The target is a DUF86 domain-containing protein from unclassified Candidatus Micrarchaeota, possibly a single domain of it.

Target sequence: MDEFQSTANRIRKYFEDLEEYRGLSLDEKRDYYAASMVVFSIINESLMCSELFMAKKHFGAPSTYKEMIDALAQKGIVEQGLAGRMKVLITLRNMISHEYGEIKPKDIVGLIRKIDVAREFVSALAKKY

Starting minibinder: SERDVMMEYFEKAEAAGIKLLDAKESGKASPEEIEALRKDFEKAAKPFKKFVAGHPPYTELAENLDIAYL

Co-folded model of the target and the binder:
Amino acid sequence: MDEFQSTANRIRKYFEDLEEYRGLSLDEKRDYYAASMVVFSIINESLMCSELFMAKKHFGAPSTYKEMIDALAQKGIVEQGLAGRMKVLITLRNMISHEYGEIKPKDIVGLIRKIDVAREFVSALAKKY
Amino acid sequence: SERDVMMEYFEKAEAAGIKLLDAKESGKASPEEIEALRKDFEKAAKPFKKFVAGHPPYTELAENLDIAYL
Repeated sequence: MDEFQSTANRIRKYFEDLEEYRGLSLDEKRDYYAASMVVFSIINESLMCSELFMAKKHFGAPSTYKEMIDALAQKGIVEQGLAGRMKVLITLRNMISHEYGEIKPKDIVGLIRKIDVAREFVSALAKKY
Repeated sequence: SERDVMMEYFEKAEAAGIKLLDAKESGKASPEEIEALRKDFEKAAKPFKKFVAGHPPYTELAENLDIAYL
């Protein structure tokens, strides 16, 4: 099994793990830590899928994830709208992890509400891989 | 906080965008319904875009919002 498929399989398993946290406030510390790890892992592994895709297709190695996602849209690998929604997800993750010293449960709840975009994004990559 | 206020505006714009996207993807919405939902999204996004103007991390979010739903 190649690295792209292995990464996509891990993402699928993370989405399965995430199901028990959907709709929760995450005020329980144990739930909050578990859900946070799962959500960030989905995002990071989805970006790994896009890096592996770029390398396989020889599309270059852009210096930012936003540039990479833009390249995938420009090449017709993902639709513009899906690329936009994926960039929204990345920007929110970055703002949450970098602009405040403490991530709050509601920040993770918000990411969970938007995380299915990553499933769509990886599915689009897999169709063209 | 400022982030909380920004996120409230963003969530309202995104909710309108999701309705537009769902209508487009259903294959059942008339062109008139699509146009009405598009106008709703633009109206909902305006306060968010005004709020974040001149703030680079947030202005990027505003740009991506249009790409995401329009």

Nothing here is measured: all structures and effects on binding are computed predictions.

Predicted binding with the binder's glutamate 25 changed to arginine improves. Glu25, in helix 1, makes no lasting contact, whereas arginine forms a salt bridge with the target's Glu120. That pairing probably outweighs both its closeness to the like-charged target Arg85 and the loss of a hydrogen bond from binder Tyr58 to target Glu99. This variant becomes the parent, the design on which further edits are made.

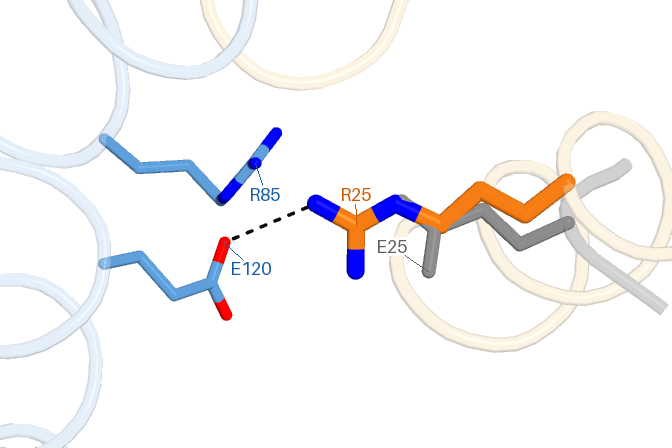
Glutamate 25 (gray, old) to arginine (orange, new), with the target's Arg85 and Glu120 in blue. The close-ups each come from a single predicted structure, whose polar contacts are dashed; only those that persist from model to model count as bonds in the text.

Changing glutamate 11 to glutamine makes little difference to predicted complex formation. Glu11, in helix 1, forms a salt bridge with the target's Lys114, and the neutral amide gives it up. The bridge seems dispensable, perhaps because binder Glu14 also pairs with that lysine. The parent stays.

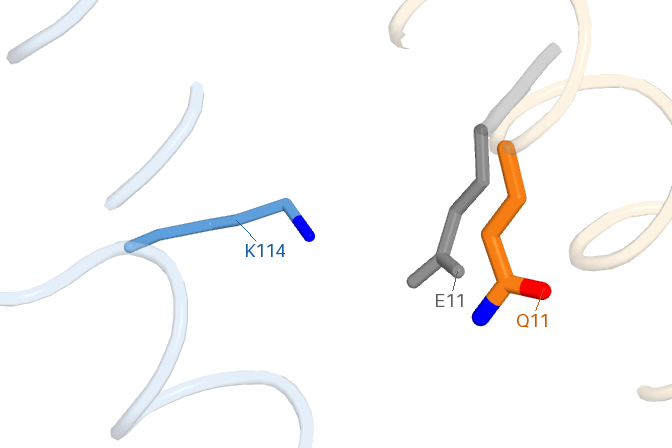
Glutamate 11 to glutamine, with the target's Lys114.

The edit tyrosine 69 to asparagine greatly weakens predicted affinity. Near the end of helix 3, the tyrosine lies against the target's Arg85, a partner well suited to an aromatic ring. The small, polar asparagine loses this contact, and the backbone hydrogen bond from binder Ala68 to the same arginine goes too. The edit is dropped.

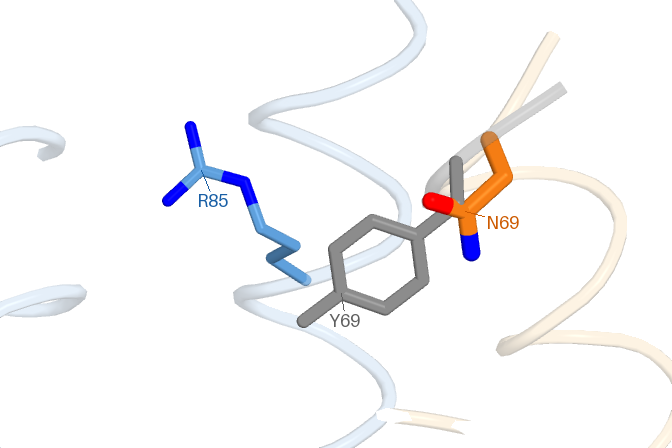
Tyrosine 69 to asparagine, with the target's Arg85.

With arginine 25 to glutamate and asparagine 64 to glycine in place, modelled binding is much weaker than the parent's. The reversal at 25 removes the bridge to the target's Glu120. In helix 3, Asn64 rests on target Lys87, while glycine only grazes Gly84 and Val88 and may loosen the helix. Binder Pro57 gains contact with target Met95, but Ala68 loses its hydrogen bond. The cost cannot be divided between the edits, and neither is kept.

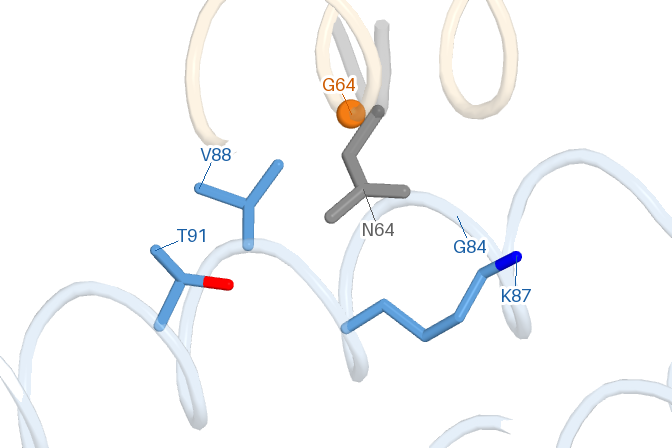
Asparagine 64 to glycine, with the target's Gly84, Lys87, Val88 and Thr91.

The binder with glutamate 11 to lysine and arginine 25 to serine is a far weaker predicted hit than the parent. The bridges to the target's Lys114 and Glu120 both vanish, and neither new residue finds a partner. Since glutamine is tolerated at 11, the likelier causes are the loss of Arg25, a positive charge placed near Lys114, or both. The parent is unchanged.

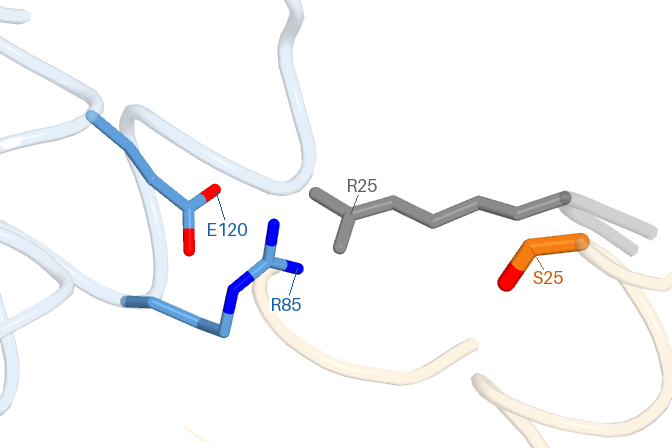
Arginine 25 to serine, with the target's Arg85 and Glu120.

Predicted binding after alanine 68 to aspartate is much weaker. Ala68 fits against the target's Gly84 and Arg85, with its backbone hydrogen-bonded to the arginine. With aspartate, the binder cannot be placed reliably, so its contacts are unknown. A plausible reason is that this close fit leaves little room for a larger, charged group. Alanine stays.

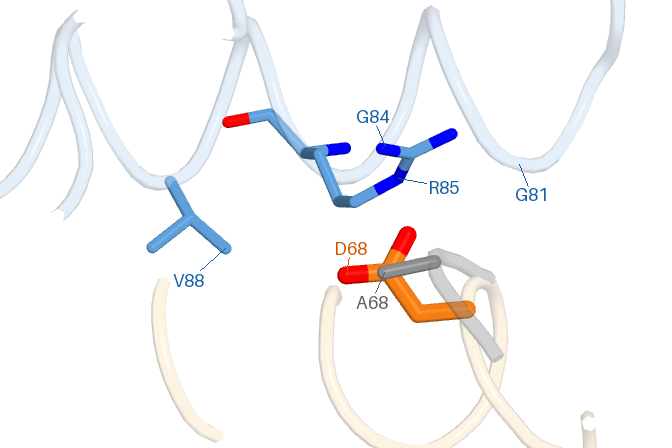
Alanine 68 to aspartate, with the target's Gly81, Gly84, Arg85 and Val88.

Modelled binding with glutamate 14 to aspartate and asparagine 64 to aspartate improves. In helix 1, the shorter Asp14 keeps the salt bridge to the target's Lys114, though it no longer lies along that side chain. Asp64 retains the contact with target Lys87, adds Val88, and forms salt bridges with Lys66 and Lys87. Binder Ala68 loses its backbone hydrogen bond. Acids suit these lysines, but this variant alone cannot credit either edit. Both enter the parent.

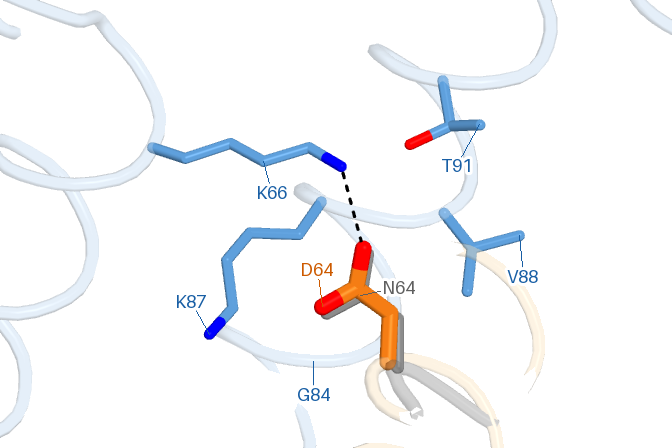
Asparagine 64 to aspartate, with the target's Lys66, Lys87 and Val88.

Isoleucine 67 to leucine has no clear consequence for predicted complex formation. Both side chains cover the target's Gly84 from helix 3, and leucine also reaches Gln80. Either hydrophobic shape appears adequate, and the parent keeps isoleucine.

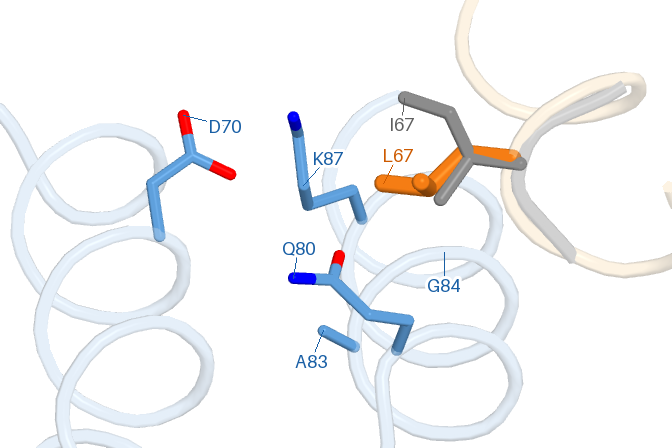
Isoleucine 67 to leucine, with the target's Gln80, Gly84 and Lys87.

Together, isoleucine 67 to threonine and alanine 68 to leucine sharply weaken predicted affinity. Threonine loses the target's Gly84, while Leu68 adds Gly81 to the alanine's contacts with Gly84 and Arg85. Binder Arg3, Asp4 and Glu60 gain contacts, but Leu21 leaves target Arg85, Arg3 stops resting on target Glu99, and Glu11 loses its bridge. Lost hydrophobic cover at 67 or crowding at 68 could be responsible. Neither edit is kept.

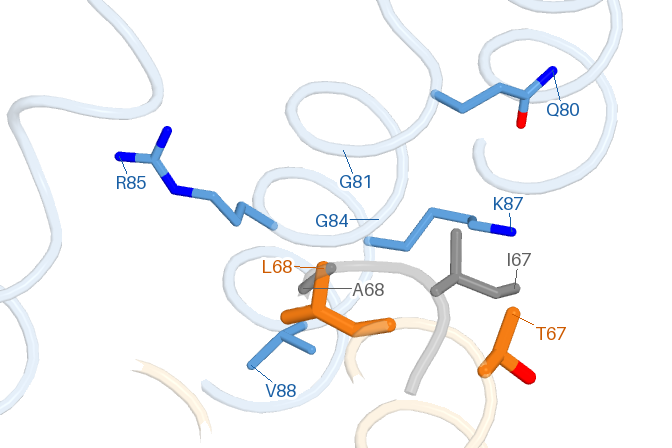
Isoleucine 67 to threonine and alanine 68 to leucine, with the target's Gly81, Gly84 and Arg85.

With arginine 3 to valine and glutamate 11 to isoleucine in place, predicted binding falls far below the parent's, and no dependable binding position emerges. In the parent, Arg3, at the start of helix 1, lies against the target's Glu99 and bridges to Asp107, while Glu11 pairs with target Lys114. Neither hydrophobic replacement can form a salt bridge, though the effects are not separable. Both are discarded.

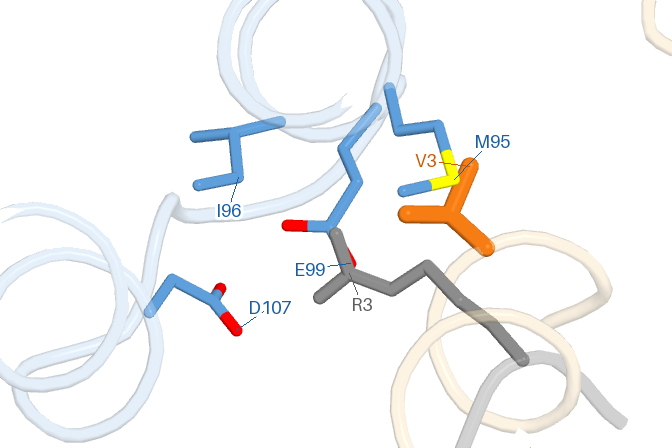
Arginine 3 to valine, with the target's Met95, Glu99 and Asp107.

The binder with tyrosine 69 to proline is expected to be a much weaker hit than the parent. Proline loses the target's Arg85, and the binder shifts. Its Met7 and Phe10 move onto target Met95, and Phe10 also meets Thr91, while Arg3, Phe10 and Tyr58 part from target Glu99, Lys114 and Met95, respectively. Proline may distort the helix end, but the similar result with asparagine points to the missing ring. Tyrosine stays.

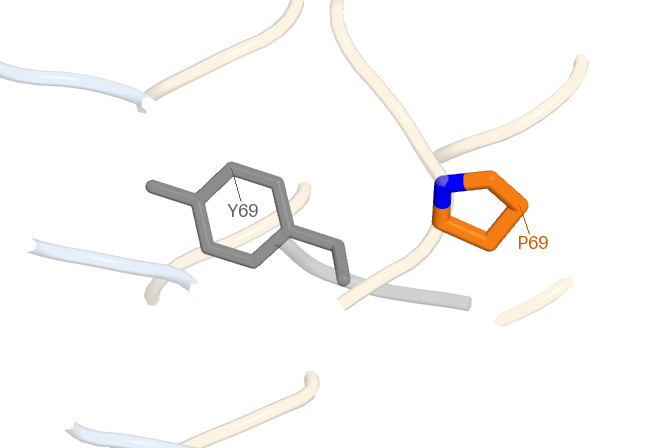
Tyrosine 69 to proline, with the old binder laid onto the new pose and no target residue near enough to draw.

Computed binding after aspartate 64 to asparagine is about the same. The amide still touches the target's Lys87 and Val88 but gives up the salt bridges to Lys66 and Lys87, and binder Arg3 gains contact with target Tyr100. The charge at 64 therefore seems to add little, which suggests that Asp14 supplies much of the earlier paired gain. The parent keeps Asp64.

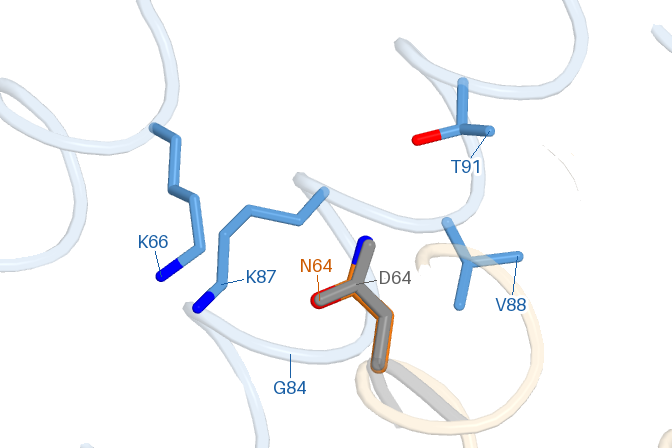
Aspartate 64 to asparagine, with the target's Lys66, Lys87 and Val88.

Predicted binding with arginine 3 to leucine worsens greatly. Leucine touches the target's Met95 and Glu99 but cannot pair with Asp107, and binder Asp64 slips off target Val88. Hydrophobic contact apparently cannot replace a positive charge beside these acids, which also fits the variant containing valine. Arginine stays.

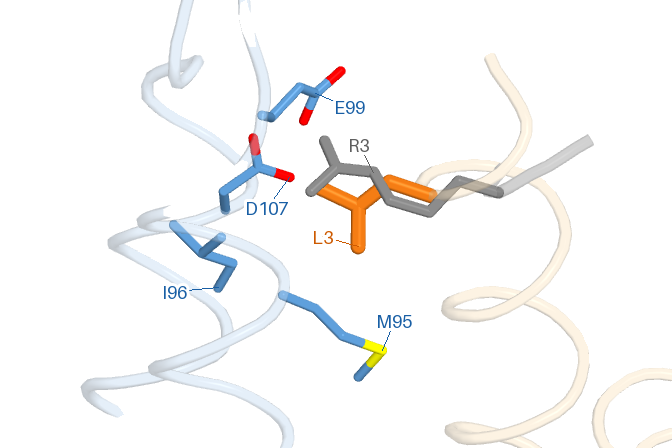
Arginine 3 to leucine, with the target's Met95, Glu99 and Asp107.

Aspartate 14 to glutamate combined with glutamate 60 to alanine brings a large loss in predicted complex formation. Glu14 still bridges to the target's Lys114, but in helix 3 Ala60 merely brushes Lys66, where the glutamate forms a salt bridge. Binder Glu11 gains a bridge to target Arg113, while Phe10 loses target Leu92 and Lys114. Either edit may contribute, and neither is carried forward.

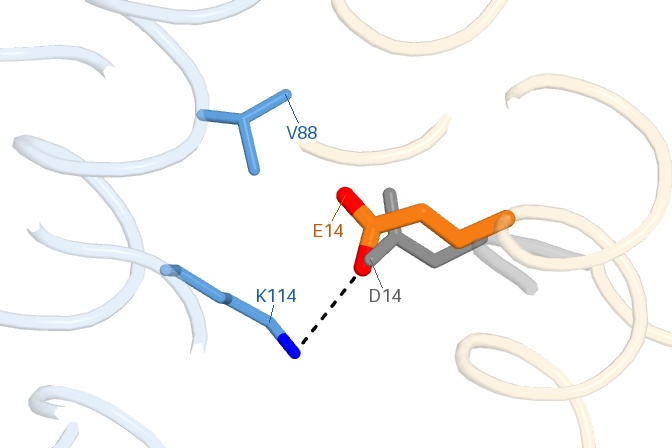
Aspartate 14 to glutamate, with the target's Val88 and Lys114.

The edit proline 57 to glutamine improves predicted affinity. Neither residue, at the start of helix 3, touches the target consistently. Elsewhere, binder Asp4 gains a bridge to target Lys104, and Asp64 loses contact with target Val88. These contacts do not clearly explain the gain, which may come from the binder's own backbone. This variant becomes the parent.

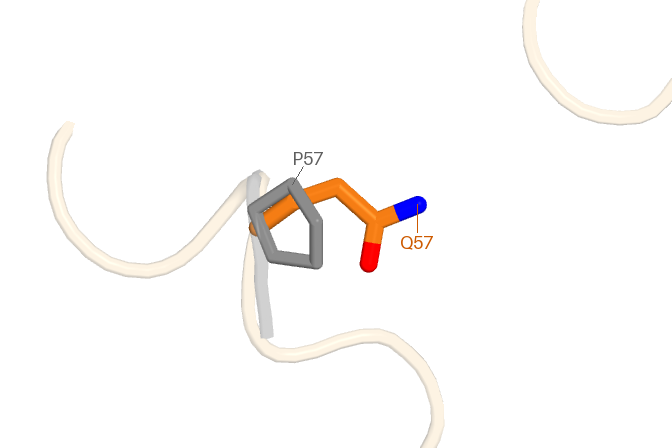
Proline 57 to glutamine, with no target residue near enough to draw.

With proline 31 to lysine in place, predicted binding is about the same as the parent's. This helix 2 position has no persistent target contact with either residue. Binder Arg3 loses a salt bridge to target Glu99 at no evident cost. The edit is not kept.

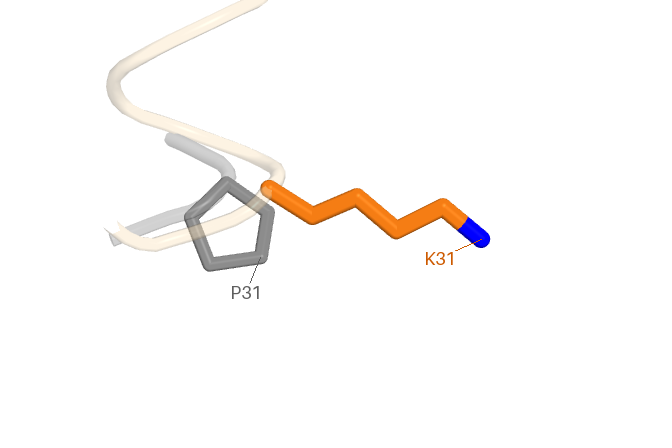
Proline 31 to lysine, with no target residue near enough to draw.

The best design carries glutamate 14 to aspartate, glutamate 25 to arginine, proline 57 to glutamine and asparagine 64 to aspartate. It is predicted to bind far better than the start, with a confidently modelled interface.

Final sequence: SERDVMMEYFEKADAAGIKLLDAKRSGKASPEEIEALRKDFEKAAKPFKKFVAGHPQYTELAEDLDIAYL

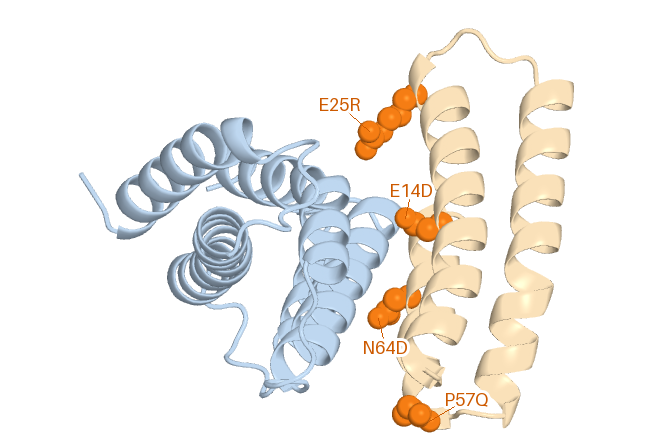
The final complex, with the target pale blue, the binder pale orange and the changed side chains as orange spheres.

Against this target, the predictions favor a hydrophobic center flanked by matched charges. Binder Met6, Met7, Phe10, Tyr58 and Leu61 cover the target's Val88, Thr91, Leu92 and Met95, although none is edited here. Around target Gly84 and Arg85, the preferred binder residues are isoleucine or leucine at 67, a small alanine at 68 and an aromatic tyrosine at 69. Arginines at binder positions 3 and 25 suit target Asp107 and Glu120. Asp14 and Glu60 face target Lys114 and Lys66, though their support comes from paired edits. Glutamine beats proline at binder position 57, while 11 and 64 each accept an acid or its amide. The predictions argue against a hydrophobic residue at 3, aspartate at 68, removing the ring at 69 and, less certainly, glycine at 64 or lysine at 11.